# A nanobody against a transcriptional regulator

A methionine on a helix, with a glutamate one turn before it and another one turn after, marks this site on a transcriptional regulator from Enterobacteriaceae.

Target: MTKGNISERDFEILIKLSGIHSQKAILALKKYYVDGVIRKIACFDSNLSQSYFSIAARKFEFTLMLINELSARVYQ

Starting nanobody: QVQLQESGGGLVQAGGSLRLSCAASGNTDGIIFMGWYRQAPGKEREFVAAIALTDITLYADSVKGRFTISRDNAKNTVYLQMNSLKPEDTAVYYCASGLNKYWGQGTQVTVSS

This is the structural model for those sequences.
């Protein structure tokens, strides 16, 4: 459940909606969710602690879950 | 490309408990979260709960405090622990993933008074 399948365009929209502003966090999240780079390497390459990655990833994933629920209600 | 298999449904008296399981198989790469929906006869399908890779959770208000969603990453399995069950929880429970692209067949939960 860790290989990236989010398009770069969808990722950019999700980042804007999630309120994540740190460029290091954005880069690490992109490597993980778009490029499929494993968490440890995504953090290392981005100079981001794994604990800060966890905080940012929680914001990102919560945003995605809310959007999915909103989409299911509004457009169905 | 992804198969979801629910289990754990059944008949239980009000106030009782059940634990549902959803096992994912096939190409599960890129699945970020999995969740549960339910549908009672004559009603719209409704969201119940979801859990993501970071273990962040989301619950419908009607089940908060009674239901707990959890996961076992090693088994690609998500669980729904349902406590203090009420007759209004009676429904077919569906597991969903892939931004609701993949759905299980559903498992019946019946809560008798």
């Amino acid at each position: 459940m860790t290989k990236g399948n989010i398009s770069e365009r969808d990722f950019e929209i999700l980042i804007k909606l999630s309120g994540i502003h740190s460029q290091k966090a954005i880069l690490a999240l992109k490597k993980y969710y778009v490029d499929g780079v494993i968490r440890k390497i995504a953090c290392f390459d981005s100079n981001l602690s794994q604990s800060y990655f966890s905080i940012a990833a929680r914001k990102f994933e919560f945003t995605l879950m809310l959007i999915n629920e909103l989409s299911a209600r509004v457009y169905q | 490309q992804v198969q979801l298999q629910e289990s754990g449904g059944g008949l239980v008296q009000a106030g009782g408990s059940l634990r549902l399981s959803c096992a994912a198989s096939g190409n599960t790469d890129g699945i970020i979260f999995m969740g549960w929906y339910r549908q009672a006869p004559g009603k719209e399908r409704e969201f119940v709960a979801a859990i993501a890779l970071t273990d962040i959770t989301l619950y419908a208000d009607s089940v908060k405090g009674r239901f707990t969603i959890s996961r076992d990453n090693a088994k690609n399995t998500v669980y729904l622990q349902m406590n203090s069950l009420k007759p209004e929880d009676t429904a077919v429970y569906y597991c969903a993933s892939g931004l609701n692209k993949y759905w299980g067949q559903g498992t019946q939960v019946t809560v008798s008074s």

All structures are computed, and each effect rests on a model's rating of the interface, not on measurement. Numbering runs sequentially along each chain, without antibody conventions. Each variant changes the template, the best binder so far.

## CDR1 and its neighbours

The binder's F33 lies against target L64, M65 and N68, while its D55 grazes target R58. Do F to L at position 33 and D to G at 55 hurt or help predicted binding?

Result: They help, and this variant becomes the template. L33 keeps M65 and N68, and binder I32 gains target M1 and T2. A smaller neighbour may let I32 settle, though either change could be responsible.

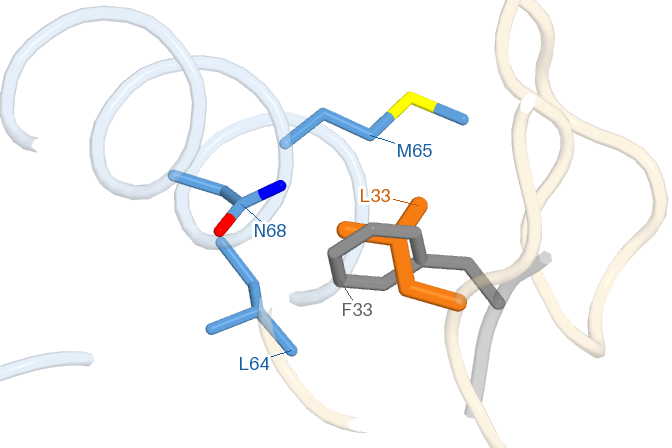
F to L at 33 near target L64, M65 and N68, with old side chains gray, new ones orange and target residues blue. Dashes in these pictures mark polar contacts in a single prediction; some don't hold up in repeat predictions, and the text doesn't count them.

Binder G30 hydrogen-bonds to target K3, backbone to backbone; binder I32 nestles among target M1, T2, K3, I6, Y33, E61 and L64. Would G to T at 30 and I to Y at 32 make a stronger or weaker predicted binder?

Result: Much weaker. The model cannot place the binder reliably, perhaps because tyrosine overfills the niche.

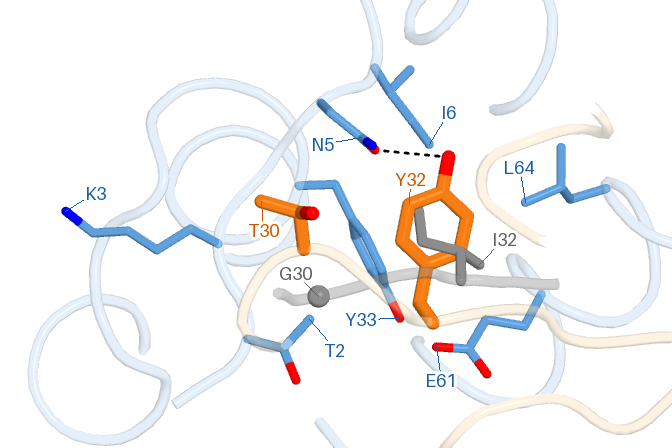
I to Y at 32 and G to T at 30, near target K3, I6 and Y33.

Binder N100 brushes target N68 and A72. How would N to H at 100, with I to L in the niche at 32, alter the modelled interaction?

Result: It would weaken it greatly. H100 hydrogen-bonds to N68, and L32 loses only E61, so contacts hardly explain the drop. Isoleucine's branching may matter.

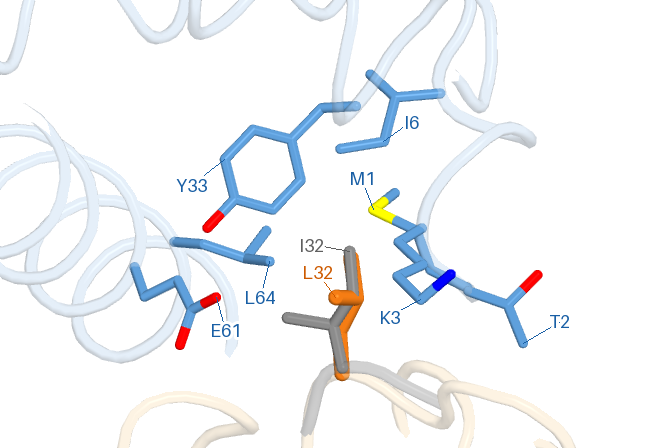
I to L at 32, near target M1, I6 and Y33.

## CDR2 and the surrounding loops

Binder A52 touches target E61, and binder I56 touches E61 and F62. Are A to G at 52 and I to V at 56 worth synthesizing for tighter predicted binding?

Result: Likely yes; predicted binding improves, and this becomes the template. G52 makes little contact, but V56 reaches target R58, E61, F62 and M65. Trimming both probably lets the loop sit closer, although binder I32 loses target L64.

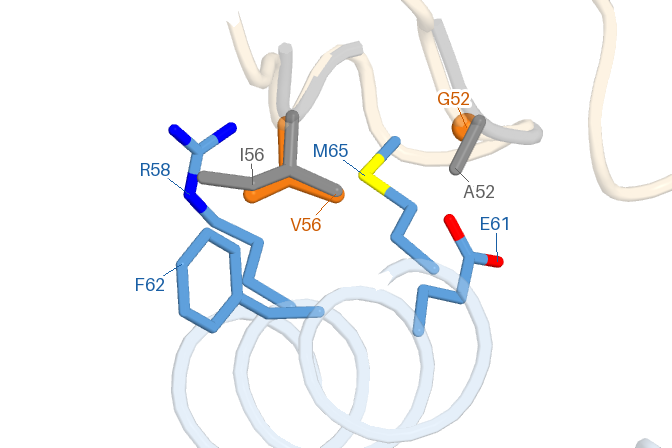
I to V at 56 and A to G at 52, near target R58, E61, F62 and M65.

Binder I31 skims target M1 and T2, and V56 covers the R58–M65 patch. Do I to D at 31 and V to N at 56 hurt or help predicted binding?

Result: They hurt badly. N56 hydrogen-bonds to target E61 but abandons F62 and M65, while binder I32 loses M1 and T2. Polar bonds seem a poor substitute for this packing.

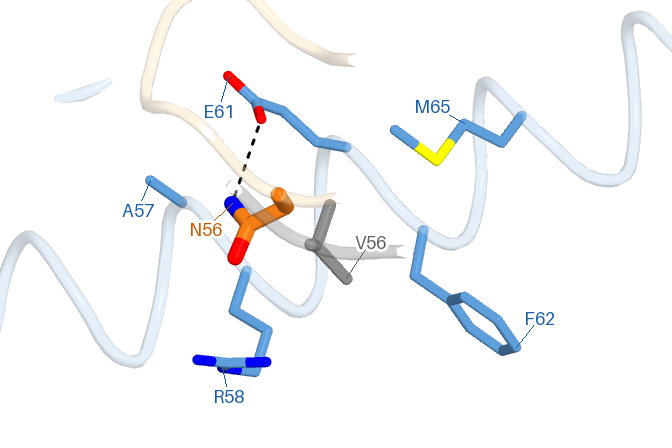
V to N at 56, near target E61, F62 and M65.

Binder G52 grazes target E61 and M65; binder T54 rests on A57 and R58 and hydrogen-bonds to E61. Would G to Y at 52 and T to Y at 54 strengthen or weaken predicted binding?

Result: Weaken it sharply. No dependable complex emerges; two rings probably cannot fit so near the helix.

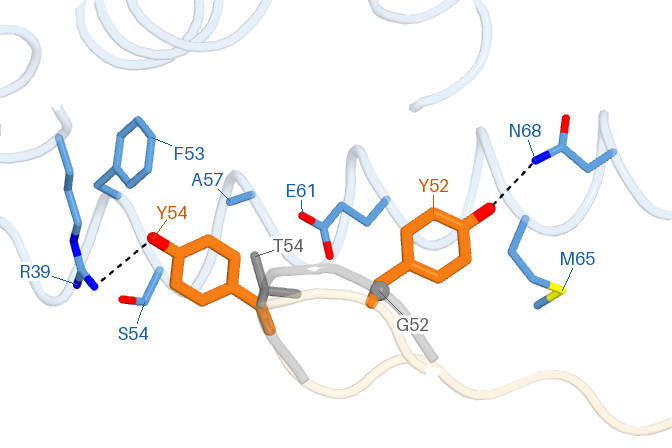
T to Y at 54 and G to Y at 52, near target A57, E61 and M65.

Binder L33 meets target L64 and M65; binder L53 meets K3 and Y32, its backbone bonding to E61. How would L to D at 33 and L to R at 53 alter the modelled interaction?

Result: Likely very little, so the template stays. D33 hydrogen-bonds to target N68 and R53 to target Y32, perhaps offsetting binder I32's loss of M1 and T2.

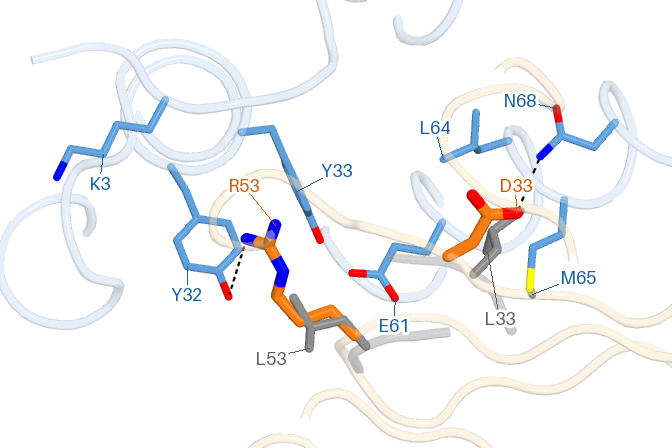
L to R at 53 and L to D at 33, near target Y32, M65 and N68.

## Across the three loops

Binder G98 only just reaches target M1, and N100 brushes N68 and A72. Are G to W at 98 and N to M at 100 worth making?

Result: No, predicted binding worsens. W98 gains target M1, L64, I67 and N68, but binder Y37, A50 and L58 lose packing against E69, M65 and L66, respectively. The binder may be tilting.

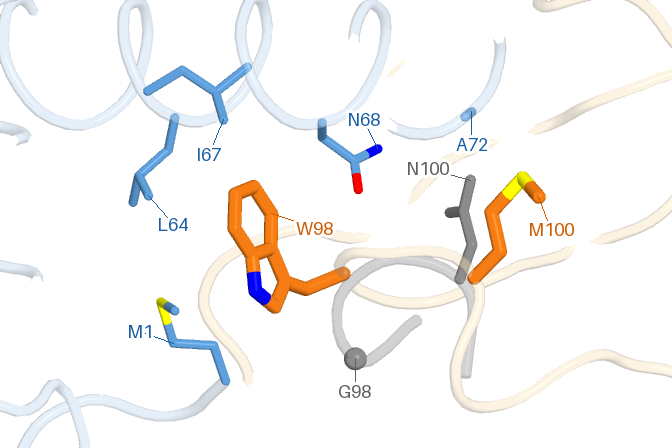
G to W at 98 and N to M at 100, near target L64, N68 and A72.

Binder I32 occupies the niche by target I6 and Y33, and V56 meets F62 and M65. Do I to F at 32 and V to L at 56 hurt or help predicted binding?

Result: They hurt severely, leaving the docking uncertain. Both remain hydrophobic, so size or shape is the likely problem.

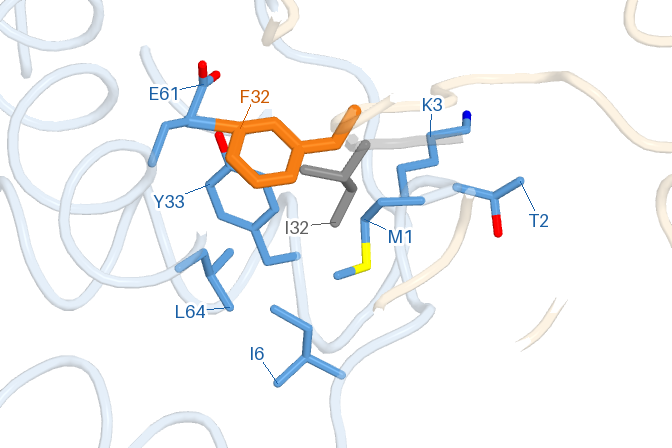
I to F at 32, near target M1, I6 and Y33.

Binder A50 touches target M65, and L53 leans on K3 and Y32. Would A to D at 50 and L to I at 53 give a stronger or weaker predicted binder?

Result: Weaker. I53 keeps its backbone bond to target E61 but loses K3 and Y32. D50 still meets M65, where a charge is probably unwelcome.

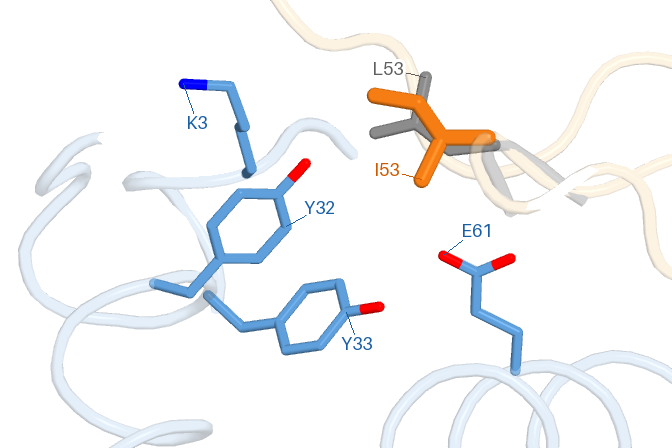
L to I at 53, near target K3, Y32 and E61.

Binder A50 and V56 both contact target M65. How would A to Y at 50 and V to D at 56 alter the modelled interaction?

Result: It would weaken it greatly. Y50 hydrogen-bonds to target N68 and the E69 backbone, and D56 forms a salt bridge with R58. These apparently cannot repay losing position 56's nonpolar contacts and binder Y37's bond to E69.

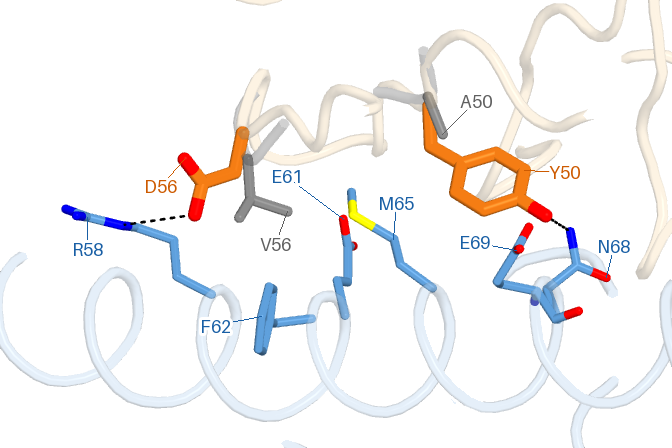
V to D at 56 and A to Y at 50, near target R58, M65 and E69.

Binder G30 bonds to target K3, and T54 bonds to E61 through both backbone and side chain. Are G to A at 30 and T to I at 54 worth synthesizing?

Result: No, this variant is predicted to bind worse. Both backbone bonds survive, but I54 has no hydroxyl for E61, a plausible cause. Binder L58 also loses target F62 and L66.

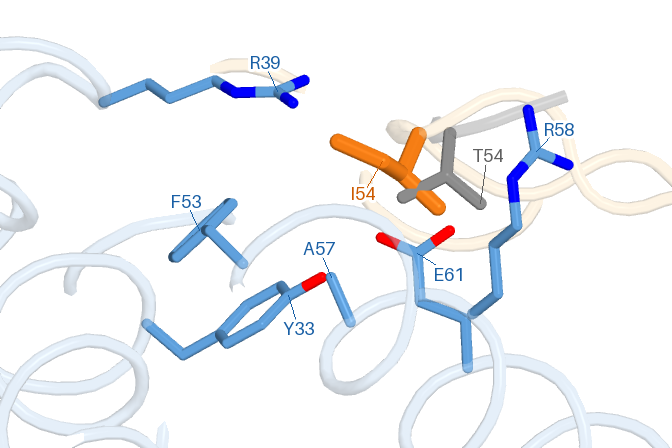
T to I at 54, near target A57, R58 and E61.

Binder G52 lies lightly against target E61 and M65, and G98 against M1. Do G to I at 52 and G to Y at 98 hurt or help predicted binding?

Result: They hurt greatly, and no trustworthy arrangement is found. Since the larger tryptophan at 98 still docked, crowding at 52 is the likelier cause.

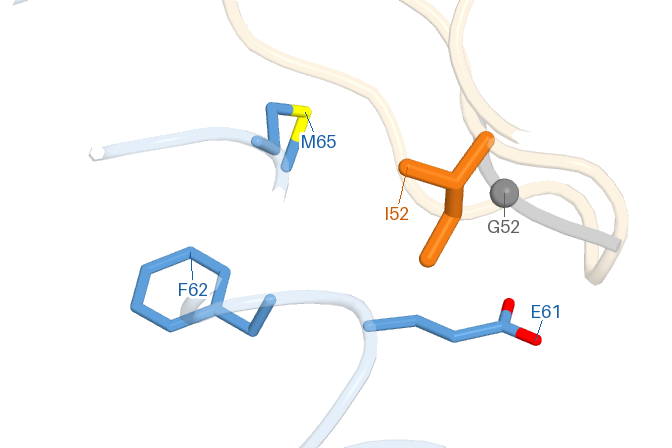
G to I at 52, near target E61, F62 and M65.

## CDR1 and the patch around target F62

Binder L33 contacts target L64 and M65, and V56 contacts F62 and M65. Would L to F at 33 and V to F at 56 make a stronger or weaker predicted binder?

Result: Far weaker, with no reliable placement. The starting nanobody accommodates F33, so suspicion falls on the ring at 56.

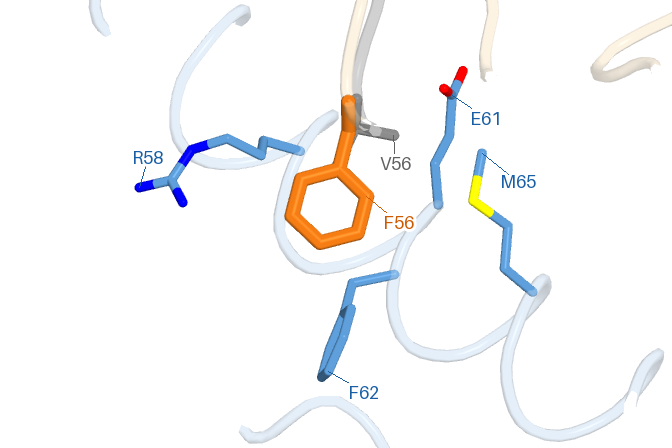
V to F at 56, near target R58, F62 and M65.

Binder I31 skims target M1 and T2, while V56 sits between R58 and M65. How would I to Y at 31 and V to W at 56 alter the modelled interaction?

Result: It would weaken it drastically. The model settles on no convincing complex, consistent with limited room at 56.

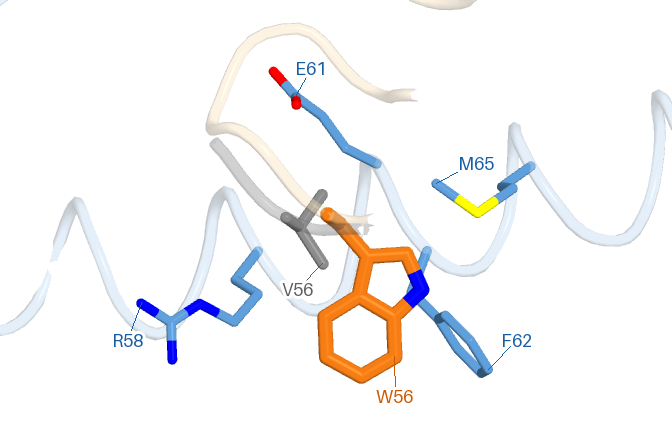
V to W at 56, near target R58, F62 and M65.

Binder G30 and I32 make backbone bonds to target K3 and M1, respectively. Are G to I at 30 and I to E at 32 worth making?

Result: No, predicted binding is far worse. Both bonds vanish, although E32 bonds to the target's N5 backbone and retains I6 and Y33. A charge probably suits this largely nonpolar niche poorly.

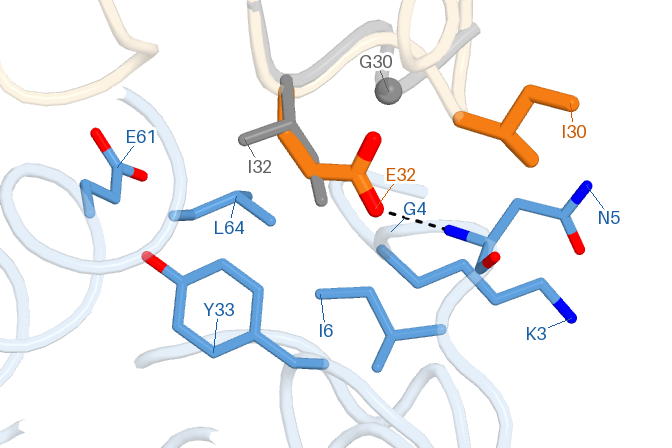
I to E at 32 and G to I at 30, near target K3, N5 and I6.

Binder V56 touches target R58, E61, F62 and M65, and G98 grazes M1. Do V to I at 56 and G to L at 98 hurt or help predicted binding?

Result: They hurt badly. I56 keeps the same partners and L98 meets target N68, but CDR1 loses its backbone bonds to M1 and K3. Earlier templates carry I56, so L98 may be displacing the target's N-terminus.

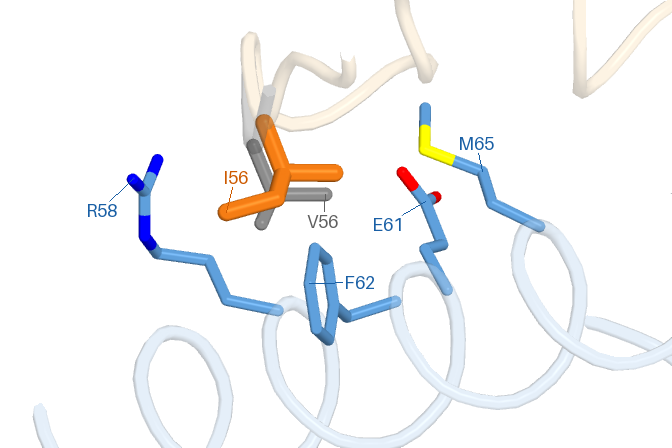
V to I at 56, near target E61, F62 and M65.

## What the target wants

The best design carries F to L at 33, A to G at 52, D to G at 55 and I to V at 56. It is predicted to bind better than the start, with moderate confidence in the modelled interface.

Best design: QVQLQESGGGLVQAGGSLRLSCAASGNTDGIILMGWYRQAPGKEREFVAAIGLTGVTLYADSVKGRFTISRDNAKNTVYLQMNSLKPEDTAVYYCASGLNKYWGQGTQVTVSS

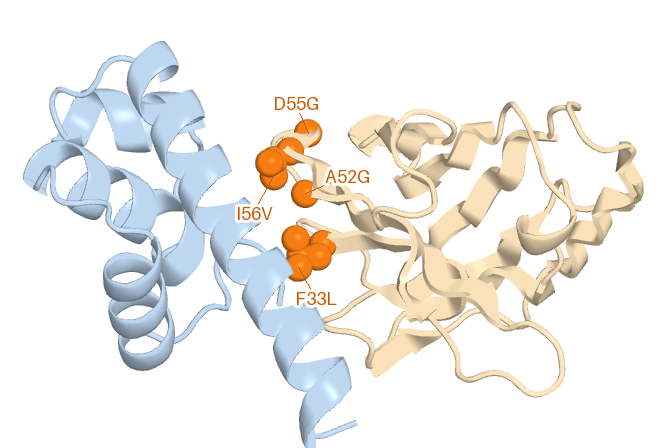
The whole complex, target pale blue and binder pale orange, with changed side chains as orange spheres.

Because changes come in pairs, single-position preferences are inferences. In CDR1, the predictions favor G30 and I32, which hold the target's N-terminal backbone while I32 fills the niche by target I6 and Y33. In CDR2, they favor small residues at 50 and 52, a threonine at 54 to bond with target E61, and a compact, nonpolar valine at 56 against F62 and M65. Binder L58 extends that packing, Y37 and F47 meet target E69, and L99 meets L64 and N68.

Binder positions 33 and 53 appear to tolerate charged residues that find hydrogen-bond partners, at least together. The predictions discourage replacing I32, adding bulk at 52 or 98, and putting large or polar side chains at 56.